# Designing a minibinder for a HIT domain-containing protein

The target is a HIT domain-containing protein: MEDCIFCKIIAGEIPSTKVYEDDDVVAFLDITQTTKGHTLVVPKKHYRNILAMTGEESAELFSKVPQIASKLVDKLHAKGMNILQNNEEIAGQTVFHTHIHLIPRYDENDGFIAKFTAHDYDLAEIAKQING

The starting binder is: HHHHDDDDEDDEEAFKRFKKSSFMQQLKYYYKSADALTRAFEKALEMAGLDEKEKEEYRKEFYQALKNDDPDYAYFILAMLIKLISEYKKKNQ

Structure prediction before any mutation:
């Protein structure tokens, strides 16, 4: 936690450009601006990621997202929004403090690229493994 | 007068540790470009409770590191400012 960049942003020890703040959550602009207005929504309490949070803790965090996302879409005249929450390094997490990406969308060339590759897995077998 | 000359050795050792740290990786992730790093540096410089002479000394070191193509040292300077901001905020609370 002392060596967590997001904890230091929350404490005001690292500069950020904030767009929302309450007692539990802060939102600030991601520096890369993958698209215009790319925003991180961050709980003030330190959790590694969503896999380390209870359902109630997760609900508290995500309850703030609709109003922040709607404000971004409205004020920036976006046509849509992608919302990403990455858990662990293999899924793209580099800062191990829970954060939700809000990525406003304007057109197909705005800077966000999602790549999905289809695989021929047996869905019934997968469901059996999950459901036990 | 060598008990004050340890500052250079201490800075070199501190920098060596910083280069391998999780915090270094986080700063490089968040401030990915030289432009982003530079903007963060200038903003942190104004937050650290430094006088104008001290600010210019930090600017000289920071921009020299970028000019020397040593971005790791530039990130180290930013990390030092972040520590000073923490100390300044505690002293003025």
């Amino acid at each position: 936690m002392e060596d967590c960049i997001f904890c230091k942003i929350i404490a005001g020890e690292i500069p950020s450009t904030k767009v929302y703040e309450d007692d539990d959550v802060v939102a600030f602009l991601d520096i890369t601006q993958t698209t215009k207005g790319h925003t991180l929504v961050v709980p003030k309490k330190h959790y590694r990621n969503i896999l380390a949070m209870t359902g109630e803790e997760s609900a508290e965090l995500f309850s703030k997202v609709p109003q922040i996302a709607s404000k971004l879409v409205d004020k920036l005249h976006a046509k849509g929004m992608n919302i990403l929450q990455n858990n662990e390094e293999i899924a793209g997490q580099t800062v191990f403090h829970t954060h939700i990406h809000l990525i406003p969308r304007y057109d197909e060339n705005d800077g966000f690229i999602a790549k999905f590759t289809a695989h021929d897995y047996d869905l019934a077998e997968i469901a059996k493994q999950i459901n036990g | 007068h060598h008990h004050h000359d340890d500052d250079d050795e201490d800075d070199e050792e501190a920098f060596k540790r910083f280069k391998k740290s999780s915090f270094m990786q986080q700063l490089k992730y968040y401030y990915k470009s030289a432009d982003a790093l530079t903007r963060a540096f200038e903003k942190a410089l104004e937050m650290a409770g430094l006088d104008e002479k001290e600010k210019e000394e930090y600017r000289k070191e920071f921009y020299q590191a970028l000019k020397n193509d040593d971005p790791d040292y530039a990130y180290f300077i930013l990390a030092m400012l972040i520590k000073l901001i923490s100390e300044y905020k505690k002293k003025n609370q």

All structures and binding outcomes here are computed, and none has been tested by experiment.

## Helix 2 and the surface around target I5

Which is predicted to bind more tightly, the starting design or its F23I+Q26F variant? The starting design, by far, so it remains the baseline. On binder helix 2, F23 rests against target D3, I5 and K8, while Q26 hydrogen-bonds to the backbone of D3 and I5. The variant cannot be placed reliably on the target. Phenylalanine cannot make those bonds, a plausible cost, though either change could be responsible.

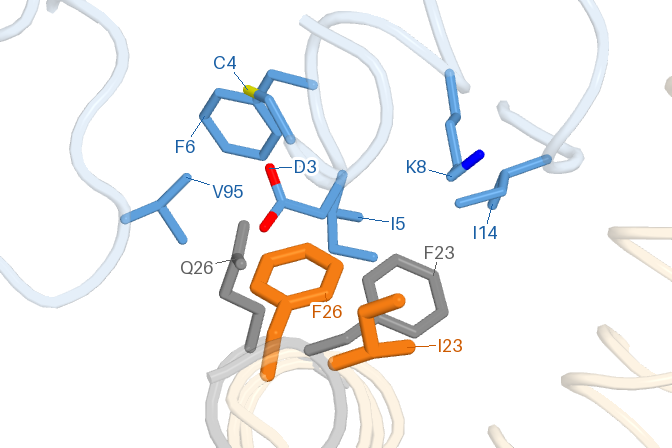
F23I and Q26F near target D3, I5 and K8, with old side chains gray, new ones orange and target residues blue. Dashes in these pictures mark polar contacts in a single prediction; the description keeps to bonds found in a majority of the models.

Would swapping the baseline for Q26L+K89R improve predicted binding? No, it is a setback, and the binding position becomes uncertain. Leucine is close to glutamine in size but lacks the amide that bonds to the target backbone. K89R keeps the charge beside target G12 on binder helix 5, so Q26L is the likelier culprit.

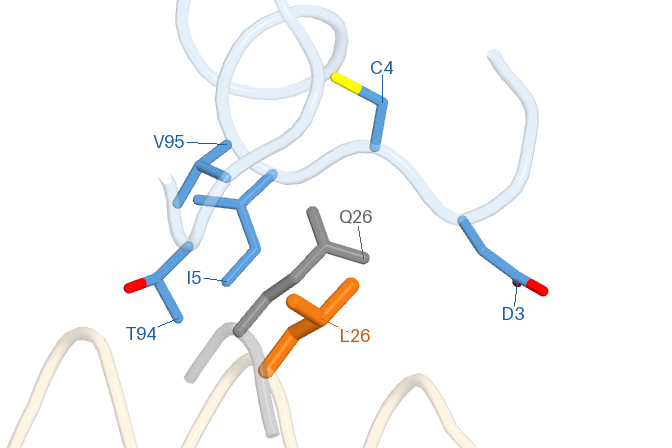
Q26L beside target D3, C4 and I5.

What happens to predicted affinity with Y29R+Y30Q? It falls, and no dependable complex emerges. Binder Y29 lies against target T94 and V95, and Y30 sits among I5, F6, I9, F28 and I31. Glutamine seems a poor substitute for an aromatic ring in such hydrophobic surroundings, although the arginine may contribute too.

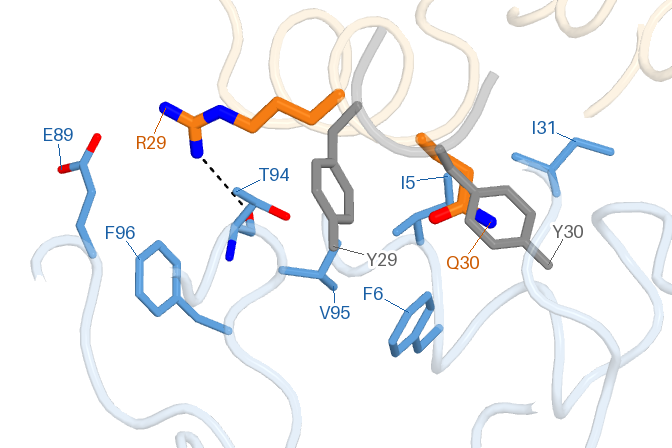
Y29R and Y30Q near target I5, F6, I31, T94 and V95.

In which direction does L27A+Y29E push predicted binding? Downward, leaving the binder's placement in doubt. Binder L27 only grazes target I5, but shortening it could loosen the binder's own core. Y29E brings a charge toward target T94 and V95. The two effects cannot be separated.

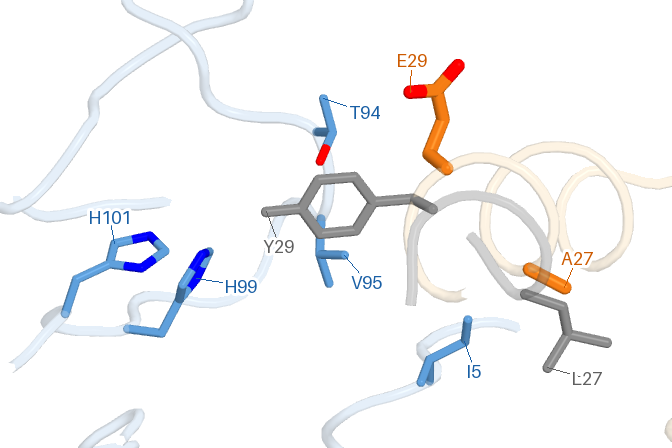
L27A and Y29E near target I5, T94 and V95.

Between Y30R+Y31F and the baseline, which should bind more tightly? The baseline, and the variant has no trustworthy bound structure. Binder Y31, in the loop after helix 2, contacts target I14 and hydrogen-bonds to the backbone of P15; phenylalanine removes its hydroxyl. Y30R looks more drastic, since it places a charge at a hydrophobic site.

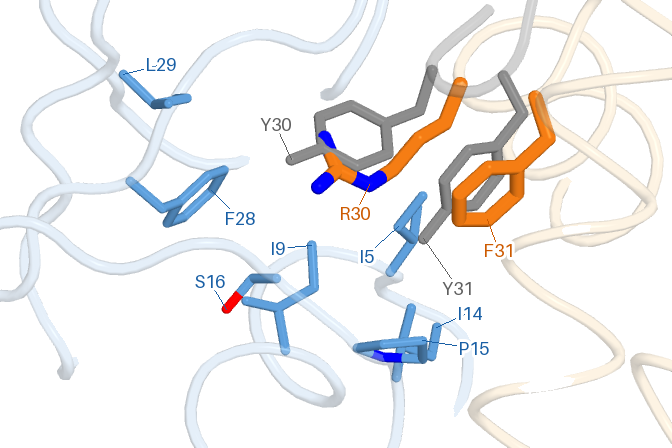
Y30R and Y31F near target I5, I9, I14, P15 and F28.

Would L27Y be a better binder in the predictions? No, this single change is a step back, with no clear docking position. The leucine's light contact with target I5 hardly explains that. Tyrosine may be too bulky here, disturbing helix 2 or its approach to the target.

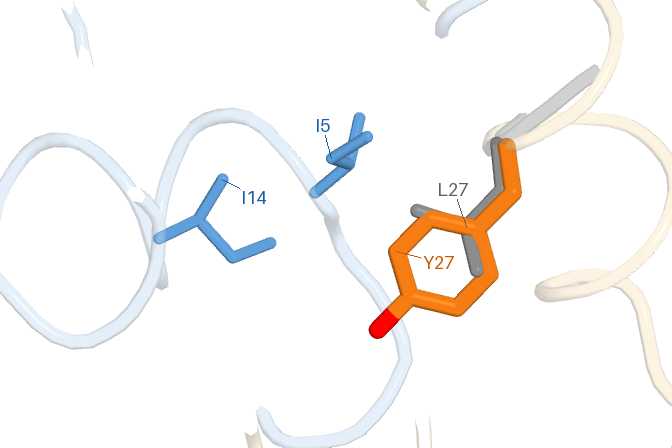
L27Y near target I5 and I14.

## Helix 3 and the loop around target P15

How does computed affinity respond to K43R? It rises, and the variant becomes the baseline. Like lysine, the arginine on binder helix 3 leans on target P15 and hydrogen-bonds to the backbone of S16. Its broader tip has more hydrogen-bond donors and may suit this loop better, though its partners are unchanged. Elsewhere, binder L27 settles against target I5, while Y31 loses its contacts with I14 and P15.

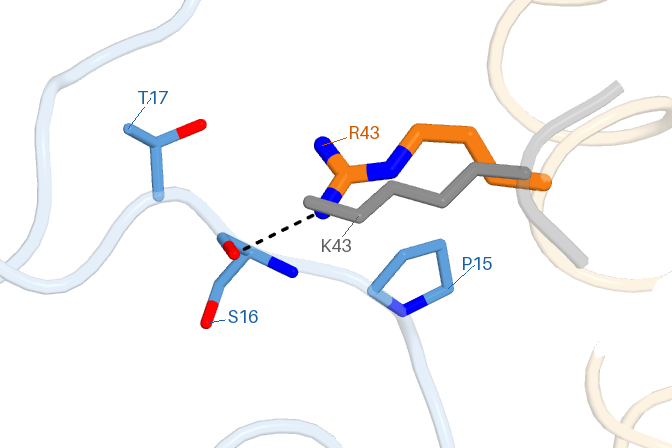
K43R beside target P15, S16 and T17.

Which way does Y30G+S86N move modelled binding? Sharply down, and the complex can no longer be modelled with confidence. Glycine removes the ring that meets target I5, F6, I9 and I31, and tends to destabilize helices. S86N also alters a helix 5 residue that hydrogen-bonds to target E13. This is another loss involving Y30, but again with a second change present.

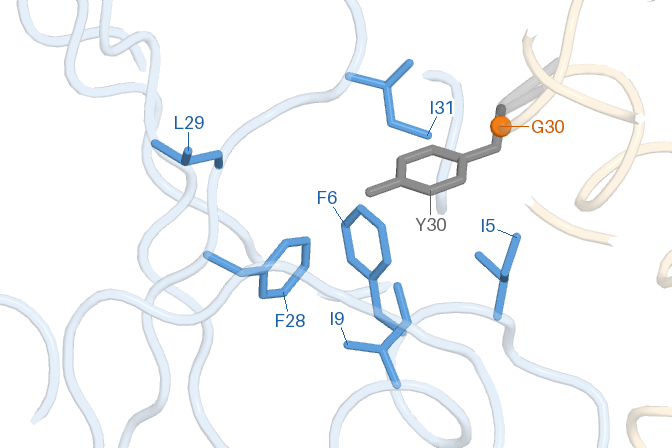
Y30G near target I5, F6, I9 and I31, with the variant laid onto the earlier design's pose.

Compare A40T+S86G with the baseline: which is expected to bind more tightly? The variant, by a wide margin, and both changes are kept. On binder helix 3, A40 just brushes target P15, whereas the larger threonine sits firmly against it. G86 gives up the hydrogen bond to target E13, so that bond appears dispensable. Binder Y30 also shifts, leaving target I9, reaching L40 and V95, and hydrogen-bonding to D30. Better seating may explain the gain, but neither change can claim it alone.

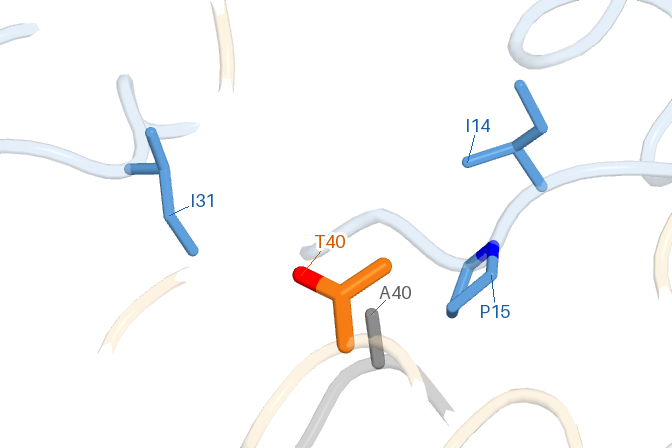
A40T near target I14, P15 and I31.

## Binder position 23 and helix 5

Would replacing the baseline with F23E+Y31L improve the predicted interaction? No, it is a setback. Binder L31 touches target I31 just as the tyrosine now does, but E23 only skims D3, I5 and K8. Glutamate offers less hydrophobic surface and may be repelled by D3. Binder Y30 also returns to target I9 and F28, losing D30, L40 and V95.

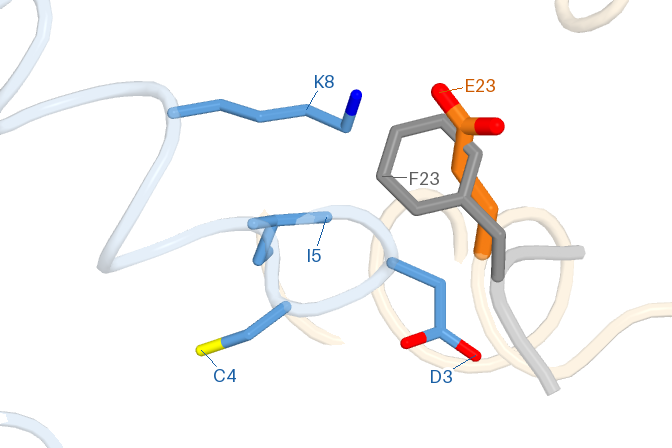
F23E near target D3, I5 and K8.

What does F23Y+I85M do to predicted affinity? It lowers it greatly. Binder Y23 still meets target D3, I5 and K8, and M85 on helix 5 still meets E13, so the local contacts do not explain the drop. Farther away, binder A36 gains contact with target I31, while Y30 loses V95 and its bond to D30, suggesting a subtle change in seating.

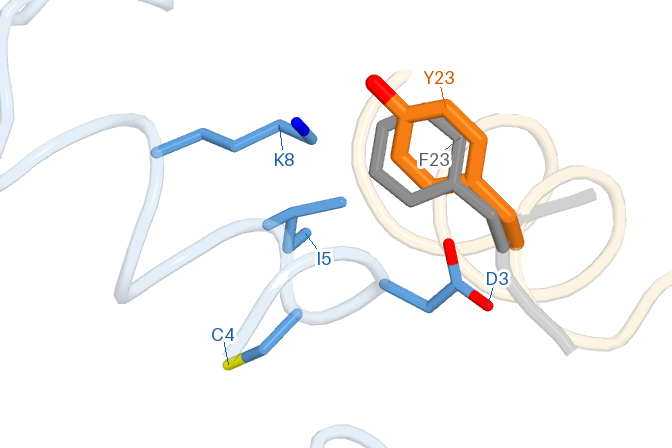
F23Y near target D3, I5 and K8.

Where does I85V take computed binding? Nowhere much, so the baseline stays. Valine keeps isoleucine's branched shape and its contact with target E13. The missing carbon apparently matters little.

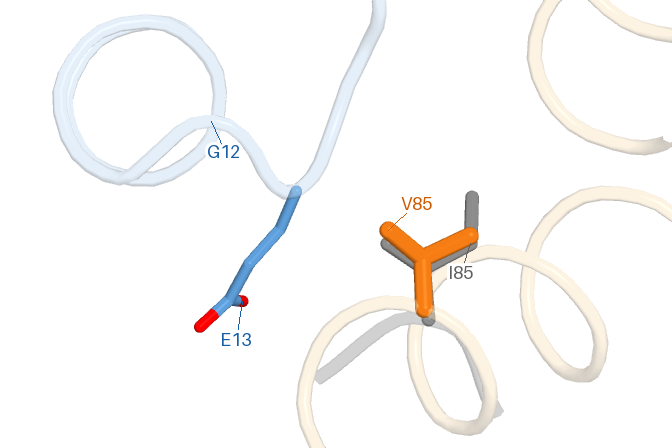
I85V beside target G12 and E13.

Is I82V or the baseline predicted to bind more tightly? Neither; they look about equivalent, and isoleucine is retained. At this helix 5 position, both side chains reach target K8, E13 and I14. A slightly smaller hydrophobic residue seems sufficient.

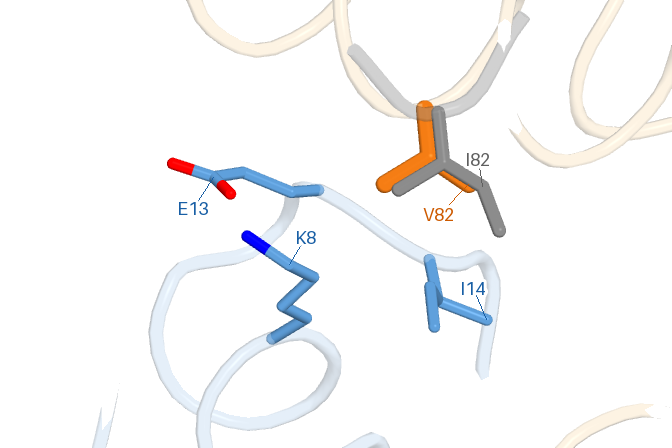
I82V near target K8, E13 and I14.

Would adopting F23K+K89S improve modelled binding? No, it is a major setback. Binder K23 replaces the ring's contacts with a positive charge close to target K8, inviting repulsion. The short S89 loses the contact with target G12, and binder Y30 again lets go of D30 and V95. Any of these could contribute.

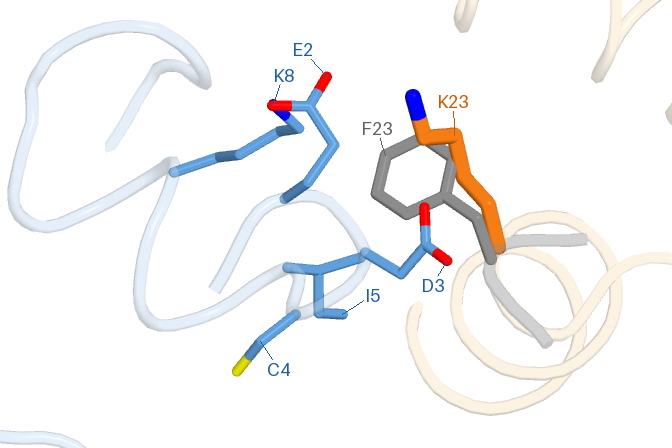
F23K near target D3, I5 and K8.

What becomes of predicted affinity under I82K+I85H? It falls steeply, and the binder finds no reliable place on the target. Lysine would put a charge where binder I82 covers target I14, again near K8, while histidine puts a polar ring beside E13. Given that valine is tolerated at each site, the loss of hydrophobic character is a reasonable explanation.

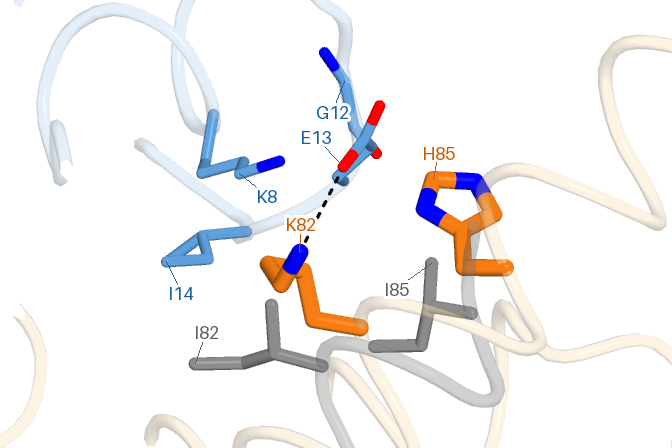
I82K and I85H near target K8, G12, E13 and I14.

## Helix 2 and the margins of the interface

In which direction does Y29A+L78F shift predicted binding? Upward, and both changes enter the baseline. Binder Y29 by now contacts only target T94, which alanine scarcely reaches. On helix 5, L78 has no lasting contact with the target, and phenylalanine just reaches I14. These small differences do not explain the gain, although alanine may help stabilize helix 2. The ring at position 29 is evidently not required.

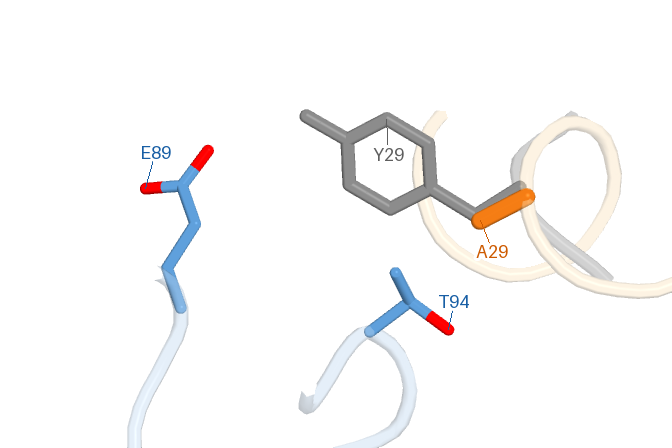
Y29A near target E89 and T94.

Which should hold the target more tightly, Q26M+R39L or the baseline? The baseline, by a long way. Binder M26 lies against target D3, C4 and I5 but cannot reproduce glutamine's backbone hydrogen bonds. On helix 3, L39 grazes target I31 much as arginine does. Binder A36 gains contact with I31, but F23 loses I5 and Y30 loses a hydrogen bond to the I31 backbone. Q26M is the likelier cause, as hydrophobic contact appears not to compensate for the missing bonds.

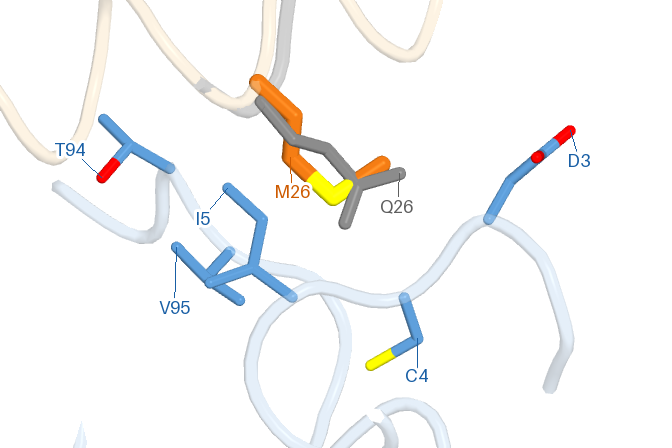
Q26M beside target D3, C4 and I5.

## The interface as a whole

The best design carries Y29A+A40T+K43R+L78F+S86G and is predicted to bind far better than the start: HHHHDDDDEDDEEAFKRFKKSSFMQQLKAYYKSADALTRTFERALEMAGLDEKEKEEYRKEFYQALKNDDPDYAYFIFAMLIKLIGEYKKKNQ

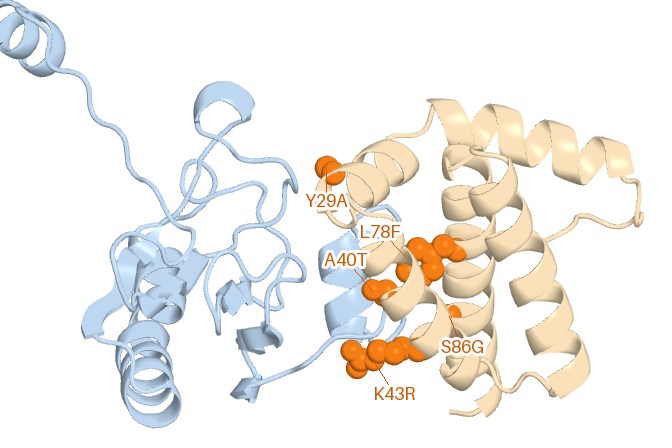
The final complex, with the target pale blue, the binder pale orange and the side chains that differ from the start as orange spheres.

Around target I5, the predictions favor keeping binder F23, Q26, L27 and Y30. F23 lays a nonpolar ring against D3, I5 and K8, Q26 supplies an amide for the backbone of D3 and I5, and L27 adds a modest hydrophobic contact. Y30 spans target I5, F6, I31, L40 and V95 and hydrogen-bonds to the I31 backbone, with binder Y31 also touching I31. Every variant replacing F23, Q26 or Y30 fares worse, though each includes a second change.

At target P15, they favor close cover from binder T40, R43, A44 and M47. Arginine at 43 is the only gain traced to a single change, and in the final model it hydrogen-bonds to target T17 and the S16 backbone.

On binder helix 5, they favor branched hydrophobic residues, isoleucine or valine, at 82 against target K8 and I14 and at 85 against E13, with K89 reaching G12. Positions 29 and 86 can be small.

The predictions argue against a charge at binder position 23, a hydrophobic replacement for Q26, a bulky tyrosine at 27, loss of the ring at 30, and charged or polar residues at 82 and 85 together.